# Fitting two helices to a Bifidobacterium tail assembly chaperone

The site on this Bifidobacterium tail assembly chaperone mixes two kinds of chemistry. Its helices expose leucine, methionine and phenylalanine, while charged side chains and open loops lie around them. A binder must cover the nonpolar surface without leaving nearby polar groups stripped of water and unpartnered.

Target sequence: MTAKKNDTETPKKEFPETFGQLVEEYPELKGLPELVPARDFNAEQSADFTVLLTLLDTQMPGLDAKDDPMDAALLVARVVSISNDFYKGLAKDEKAYEQWATGRDGNVLFSAFLALSMFYRVELGKSEASRTPTETARSN

Starting minibinder, 90 residues: VVVPLSPAVLEELIEELERLIAINIREFGRIWREFLRYIRYEEAAAAGGGPPPPEDYREPLRRFFRRFFEVNEELRESVEDLNYYRRRLR

Co-folded model of the target and the binder:
């Protein structure tokens, strides 16, 4: 595999620990503008993320789903739509986010959004499990 | 000398790539479900409602990310090839 990463990038033996590492490790996420990190979710964003995970779970087909391209396209469309609504709301620069999301293949957005959702779920759980006091005002 | 690909051959390649992409999309769904099952197990264990978590509770998460990344590399290659052949068909 041809190396595409800079010599200064973190080793790949660990899963991404930060948002910056996630973006650098996944080429499809390159150029994604800054999103609100999980530790900074306000109450509405936390609730909306729970709804996102629930909706994603209900959209996934059963384990015996067929390898039919039409079924896959419909799944992709539903997951991308649901995920885009949430992650666009996390973008600090909505215009830059829309530019990143525009013109991309739907299958690529599908995988990118699932990777983002997996990362955010881990980060949110890590923040709550490790938090001793509320370090930041709850209004953020 | 390169032999030109006929429209019929290009269409066959496009259809095969579409099937490969569908396989990858289904695999993402499978990995996602396994990930959520693990997260729910981890939450139950943290609340004292199940077996204690493994000593390195982050190791399964690293494996899920690695599996996701591997499938994504295959997806990316298939999408790139699909786009290339669609351009040739035009």
């Amino acid at each position: 595999m041809t190396a595409k990463k800079n010599d200064t990038e973190t080793p790949k033996k660990e899963f991404p620990e930060t948002f910056g590492q996630l973006v650098e490790e996944y080429p499809e996420l390159k150029g994604l503008p800054e999103l609100v990190p999980a530790r900074d979710f306000n109450a509405e964003q936390s609730a909306d993320f729970t709804v996102l995970l629930t909706l994603l779970d209900t959209q996934m087909p059963g384990l015996d789903a067929k390898d039919d391209p039409m079924d896959a396209a419909l799944l992709v469309a539903r997951v991308v739509s649901i995920s885009n609504d949430f992650y666009k709301g996390l973008a600090k620069d909505e215009k830059a986010y829309e530019q990143w999301a525009t013109g991309r293949d739907g299958n690529v957005l599908f995988s990118a959004f699932l990777a983002l959702s997996m990362f955010y779920r881990v980060e949110l759980g890590k923040s709550e499990a490790s938090r001793t006091p509320t370090e930041t005002a709850r209004s953020n | 000398v390169v032999v030109p690909l006929s429209p019929a051959v290009l269409e066959e390649l496009i259809e095969e790539l579409e099937r490969l992409i569908a396989i990858n999309i289904r695999e993402f769904g499978r990995i996602w479900r396994e990930f959520l099952r693990y997260i729910r197990y981890e939450e139950a264990a943290a609340a004292g409602g199940g077996p204690p978590p493994p000593e390195d509770y982050r190791e399964p998460l690293r494996r899920f990310f690695r599996r996701f990344f591997e499938v994504n590399e295959e997806l990316r290659e298939s999408v790139e090839d699909l786009n290339y052949y669609r351009r040739r068909l035009r």

The binder's first helix runs from the target loop around D67, across L114 and M118, to R121. Its second helix faces target F15, E28 and N107. All structures and effects described here are computed, with each effect drawn from a comparison of modelled interfaces, and none is measured. Each mutant is compared with the parent sequence, meaning the best design so far.

## 1. L75I

The L75I mutant is predicted to bind much more weakly. On the second helix, isoleucine rests against target N107 just as leucine does. Elsewhere, binder R30 leaves target L63, and binder R33 loses a hydrogen bond to the backbone of target P61. The local contacts do not explain so large an effect, and leucine stays.

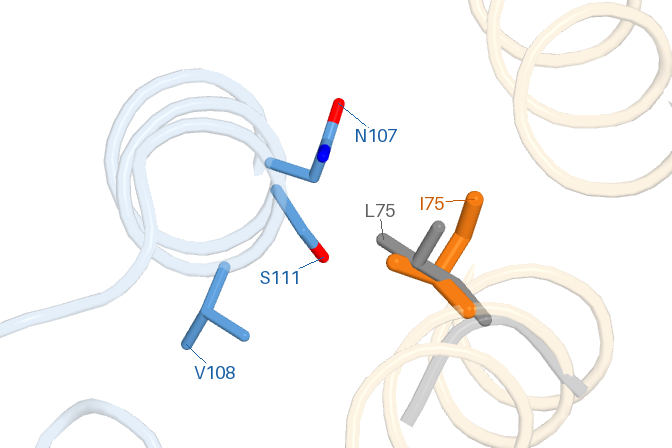
L75I beside target N107, V108 and S111, with the old side chain gray, the new one orange and target residues blue. Dashes in these pictures mark polar contacts in a single prediction; the text goes by what most predictions agree on, which may be fewer bonds.

## 2. F65L, F68L and F69W

With F65L, F68L and F69W together, the modelled interface deteriorates sharply. The binder shifts, and its new tryptophan reaches target F15, P16, L22, Y26 and M118. However, binder L65 gives up target P16 and M118, and binder L68 gives up target L114 and A115. The larger ring may not compensate for two lost ones, though the effects cannot be separated. None is kept.

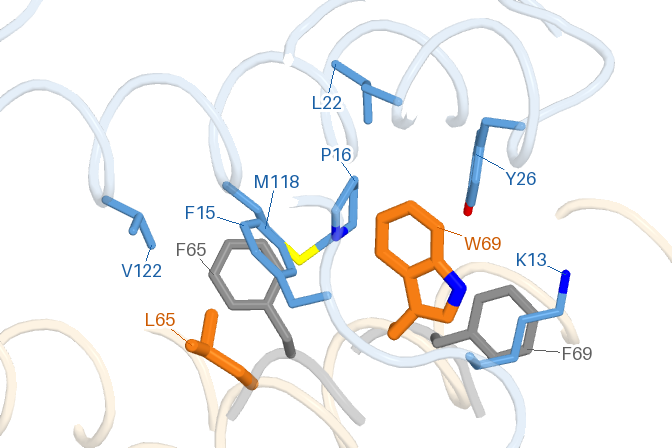
F69W and F65L near target F15, P16, Y26 and M118, with the old binder laid onto the new pose.

## 3. F65V

F65V is predicted to be tolerated, with binding essentially unchanged. Phenylalanine spans target F15, P16 and M118, whereas valine reaches only F15. The binder moves and makes new contacts with target L63 and D64, which may offset the loss. A ring therefore seems dispensable here, but the parent sequence is retained.

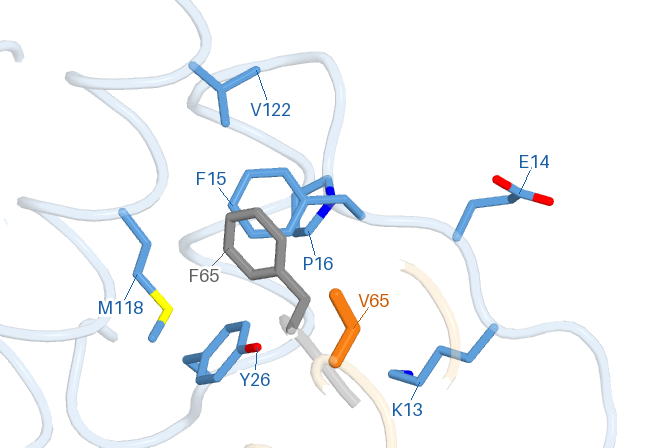
F65V among target F15, P16 and M118.

## 4. I31A, I39Y and L75I

Combining I31A, I39Y and L75I makes predicted binding stronger. Binder position 31 has no lasting target contact in either form, and position 75 stays against target N107. Tyrosine at 39 extends the contact with target R121 to V122, plausibly because a broad ring can cover more of these side chains. The binder also shifts, and its R26 gains a hydrogen bond to the backbone of target K66.

No single change can take the credit. L75I is damaging alone in the prediction, so its effect may depend on context or be outweighed here. All three changes enter the parent sequence.

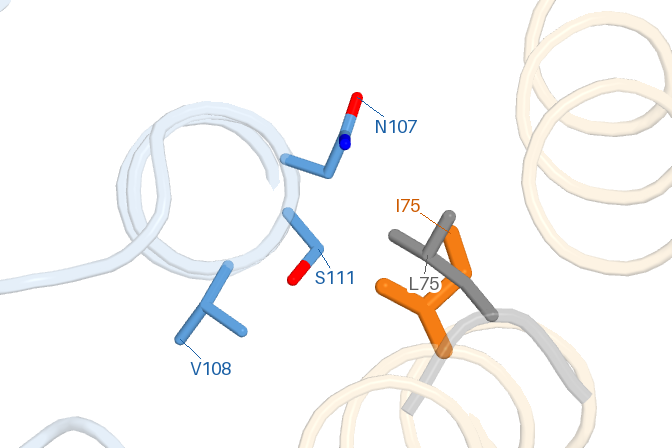
L75I beside target N107, V108 and S111.

## 5. F28L

The F28L mutant is predicted to bind more weakly. At this first-helix position, leucine touches the same target residues as phenylalanine: F110, S111 and L114. Small gains and losses appear elsewhere, including the separation of binder I25 from target L63, but they offer no clear explanation. The change is dropped.

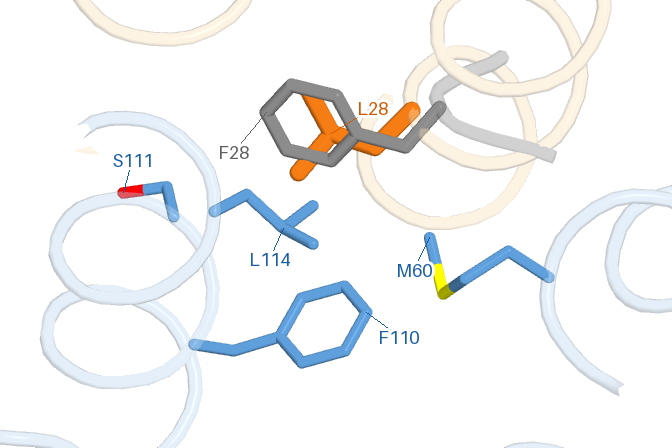
F28L facing target F110, S111 and L114.

## 6. F28Y, F68L and E74Q

Predicted binding is far weaker with F28Y, F68L and E74Q, and no reliable arrangement of the complex emerges. In the parent sequence, binder F28 lies against target F110, S111 and L114, binder F68 covers target Y26, L114 and A115, and binder E74 has no consistent partner. Adding a hydroxyl and removing a ring could each disturb packing around target L114, but neither is tested alone. The mutant is set aside.

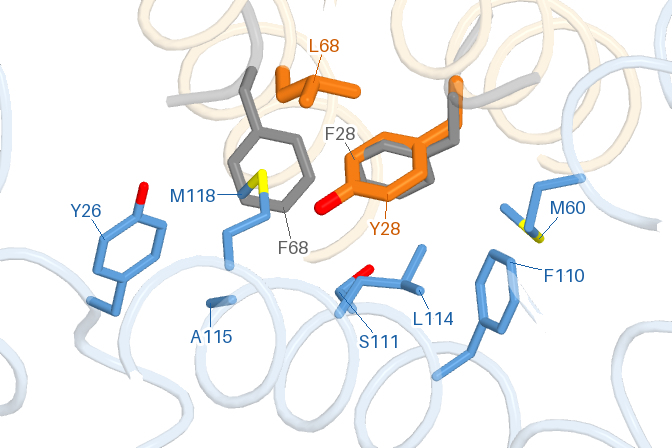
F28Y and F68L around target Y26, F110, L114 and A115.

## 7. V79M

V79M is predicted to be severely damaging. Binder V79 sits toward the end of the second helix against target D105 and V108, and with methionine the binder cannot be placed with confidence. One inference is that this spot suits a compact side chain better than a long, flexible one. Valine remains.

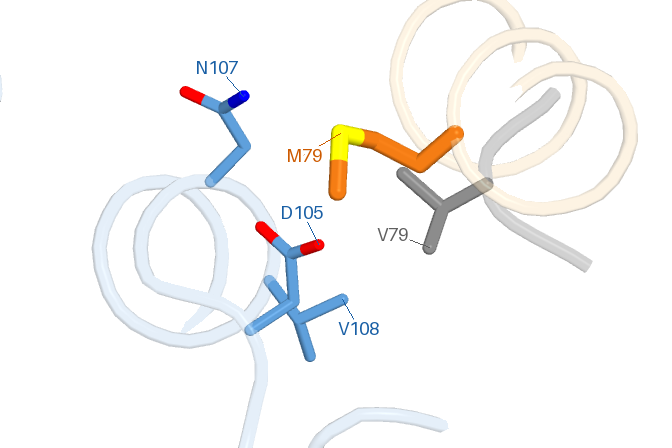
V79M near target D105, N107 and V108.

## 8. R26Y

With R26Y, predicted binding weakens greatly, and the position of the binder becomes uncertain. The parent's arginine lies along target D64 and donates a hydrogen bond to the backbone of target K66. Tyrosine has neither the positive charge nor the flexible reach that probably suit this aspartate-rich loop. Arginine is kept.

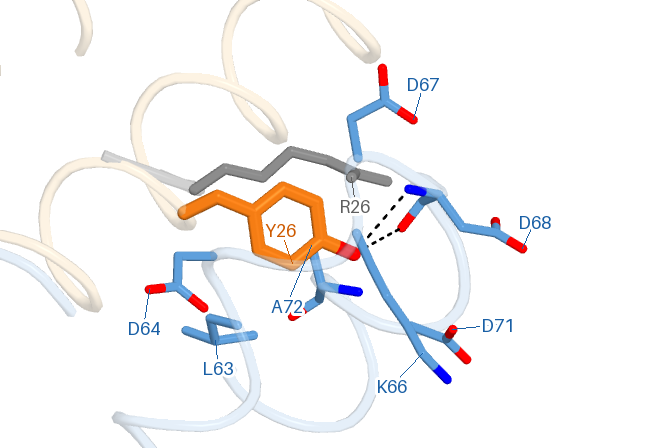
R26Y beside the target loop containing D64, K66 and D67.

## 9. F28A

The modelled interface improves with F28A. Alanine only grazes target F110 and L114, where phenylalanine makes full contact, but the binder settles differently. Its I25 now packs against target A72 and L75, and its R26 forms a salt bridge with target D67, at the expense of contacts with target L63 and D64.

Removing the ring may let the first helix seat more favorably. The benefit does not rise steadily as size falls, since leucine, which keeps the ring's contacts, fares worse than phenylalanine. F28A joins the parent sequence.

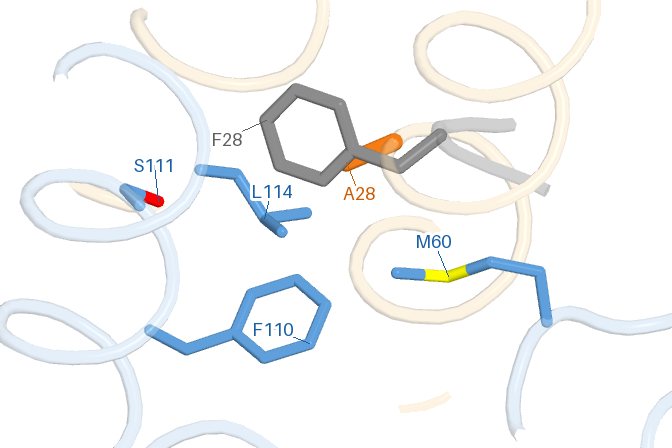
F28A facing target M60, F110 and L114.

## 10. I25M

The I25M mutant is predicted to bind far more weakly, with no dependable binding geometry. Binder I25 occupies a largely nonpolar patch formed by target A72, L75, V76, N107 and F110. Methionine is also hydrophobic, so the loss suggests that isoleucine's compact, branched shape matters. The change is not adopted.

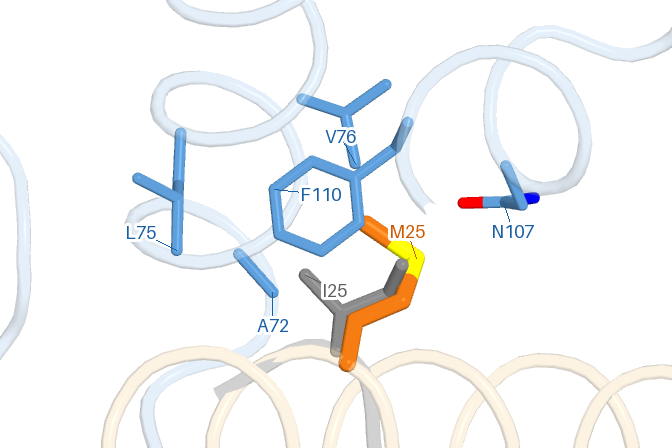
I25M among target A72, L75, V76 and F110, with the mutant laid onto the earlier design's pose.

## 11. G29A

G29A leaves predicted binding about the same. Glycine and alanine both make only glancing contact with target M60, P61 and F110, and minor contacts are exchanged elsewhere. There appears to be room for a methyl group on this part of the first helix, but little reward for it. The parent sequence keeps glycine.

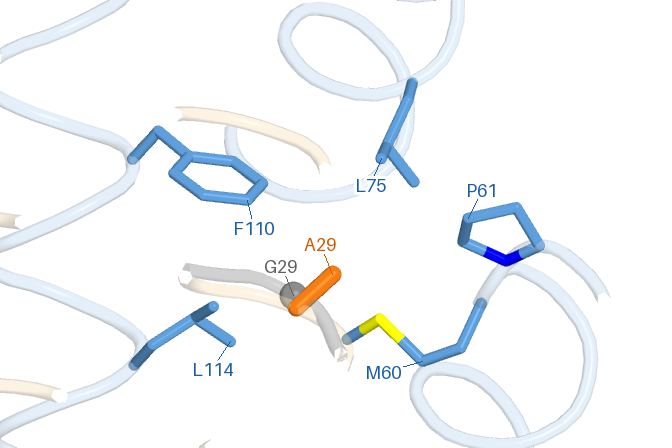
G29A near target M60, P61, L75 and F110.

## 12. F69R

F69R is predicted to be tolerated, without a gain. Binder F69 lies against target K13, E25 and Y26. Arginine loses K13 but keeps the other partners and forms a salt bridge with E25. At this partly polar location, charge pairing may stand in for aromatic packing. The change is not carried forward.

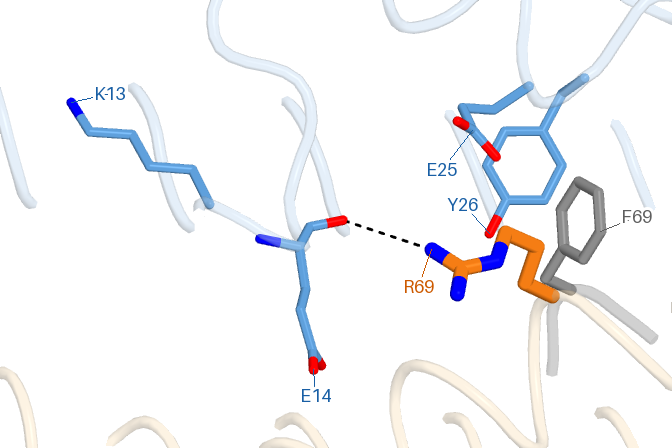
F69R beside target K13, E25 and Y26.

## 13. R33I, E43D and F68P

The modelled interface deteriorates greatly with R33I, E43D and F68P. Binder R33 pairs with target D57 and hydrogen bonds to the backbone of target D57, M60 and P61, while isoleucine retains only nonpolar contact with M60. Binder D43 preserves the salt bridge to target R121.

Proline at 68 loses target Y26, L114 and A115, and could also distort the second helix. The binder shifts, and its W32 loses hydrogen bonds. With several plausible causes, blame cannot be assigned, and all three changes are discarded.

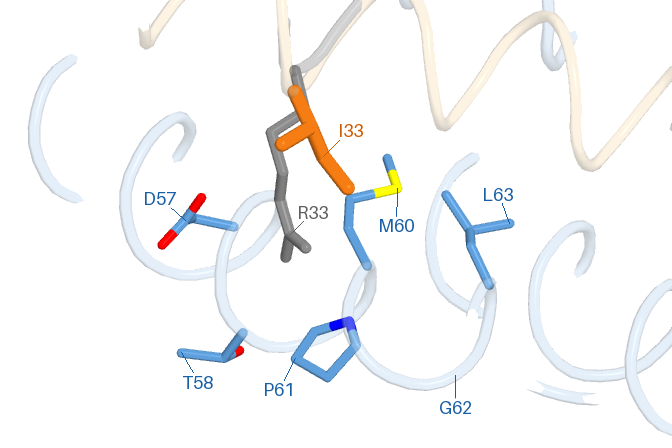
R33I near target D57, M60 and P61.

## 14. A22L, W32F and Y39M

The mutant carrying A22L, W32F and Y39M is predicted to bind more weakly. Binder position 22 leaves target P69 and only brushes A72, while methionine at 39 keeps target R121 and V122. Phenylalanine at 32 still touches target L56, L114 and M118, but lacks the indole NH and loses the hydrogen bonds to target S117 and the L114 backbone.

The binder also shifts, breaking the salt bridge between its R26 and target D67. Either polar loss could contribute, and the parent sequence stands.

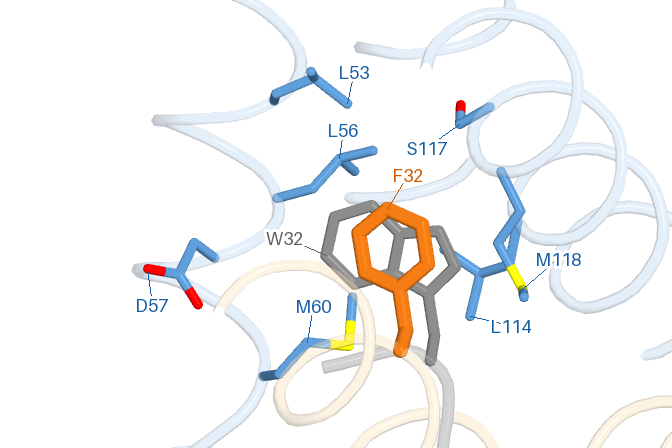
W32F among target L53, L56, M60, L114, S117 and M118.

## 15. R76K

Predicted binding is essentially unchanged by R76K. Binder R76 touches target P27 and forms a salt bridge with target E28, whereas lysine stays against E28 without that bridge. The ion pair apparently adds little, perhaps because water competes for it. Arginine stays in place.

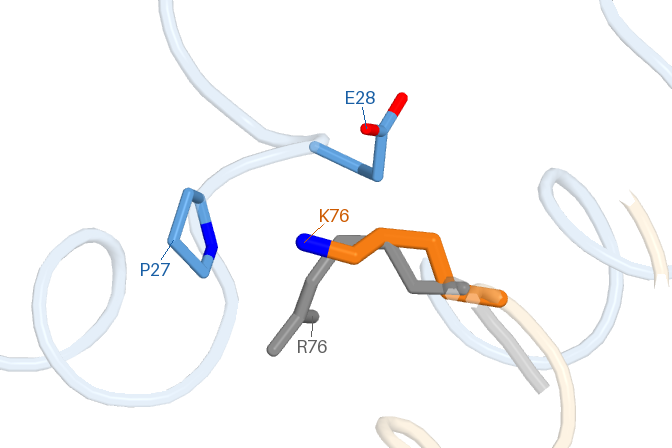
R76K beside target P27 and E28.

## 16. I25T, R26L and R30L

Together, I25T, R26L and R30L are predicted to be highly damaging, and the complex has no trustworthy arrangement. Threonine brings a hydroxyl to the position facing target L75, V76 and F110. Leucine at 26 cannot reproduce arginine's bonds to target D67 and the K66 backbone, and the change at 30 replaces a side chain resting on target P61. The first two look chemically mismatched, although their shares are unknown. None is retained.

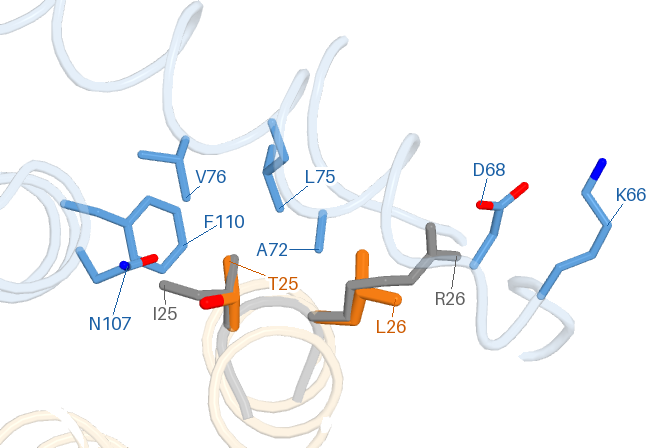
R26L and I25T near target K66, A72, L75, V76 and F110.

## 17. R26Q

R26Q makes predicted binding much weaker, leaving the binder without a well-defined placement. In the parent sequence, arginine lies along target P61, A65 and A72 while bonding to D67 and the K66 backbone. Glutamine can donate hydrogen bonds but is shorter and neutral. Taken with the tyrosine result, this suggests that the loop needs charge, reach or both. The parent sequence is unchanged.

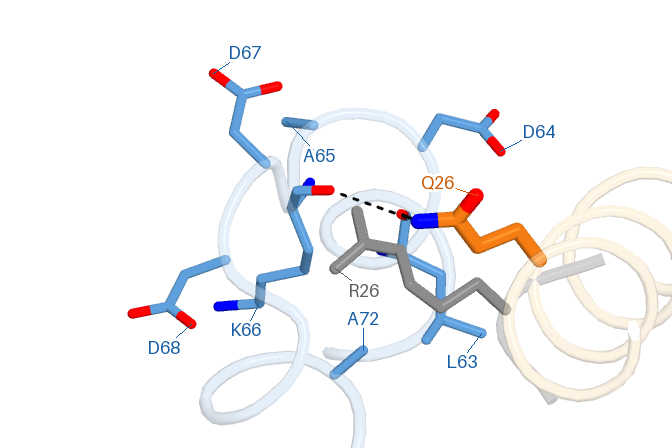
R26Q beside target A65, K66, D67 and A72.

## 18. R30H, R33A and F68G

With R30H, R33A and F68G, the mutant is predicted to bind far more weakly. Binder position 30 trades target P61 for L63. Alanine at 33 gives up the salt bridge to target D57 and the nearby backbone hydrogen bonds. Glycine at 68 leaves target Y26, L114, A115 and M118 without the ring that covers them, and may loosen the helix. Both polar and nonpolar losses probably contribute, and the changes are not kept.

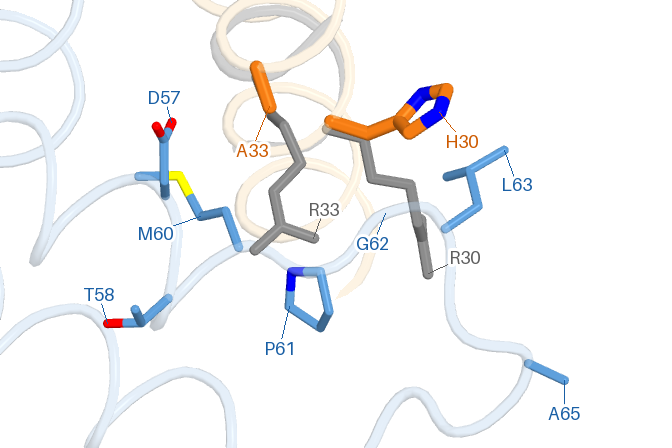
R33A and R30H near target D57, M60, P61 and L63.

## What the target asks of a binder

The best design is mutant 9, which carries F28A, I31A, I39Y and L75I. Its interface is modelled with confidence, and it is predicted to bind much more tightly than the starting design.

Final sequence: VVVPLSPAVLEELIEELERLIAINIREAGRAWREFLRYYRYEEAAAAGGGPPPPEDYREPLRRFFRRFFEVNEEIRESVEDLNYYRRRLR

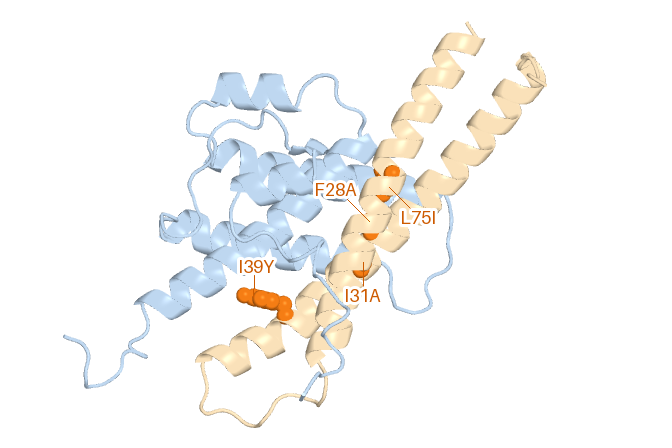
The whole final complex, with the target pale blue, the binder pale orange and side chains that differ from the start shown as orange spheres.

The predictions favor a first helix with branched, nonpolar I25 against target A72, L75 and V76, and with R26 reaching the acidic loop at target D67. Alanine is preferred at binder position 28, and compact valine at 79 on the second helix. Single changes support each of these preferences.

Evidence from combined changes is less direct. It favors keeping binder W32, which packs among target L53, L56 and M118 while hydrogen bonding to S117, binder R33 beside target D57, and binder F68 over target L114 and A115. Binder Y39 appears to suit target R121 and V122, but its benefit is not isolated.

Binder positions 29, 65, 69 and 76 each tolerate the substitution tested alone. The predictions argue against methionine at 25 or 79, an uncharged residue at 26, leucine at 28, and L75I without its accompanying changes. They favor side chains that let the whole helix seat well against the target, even when that means giving up a local contact.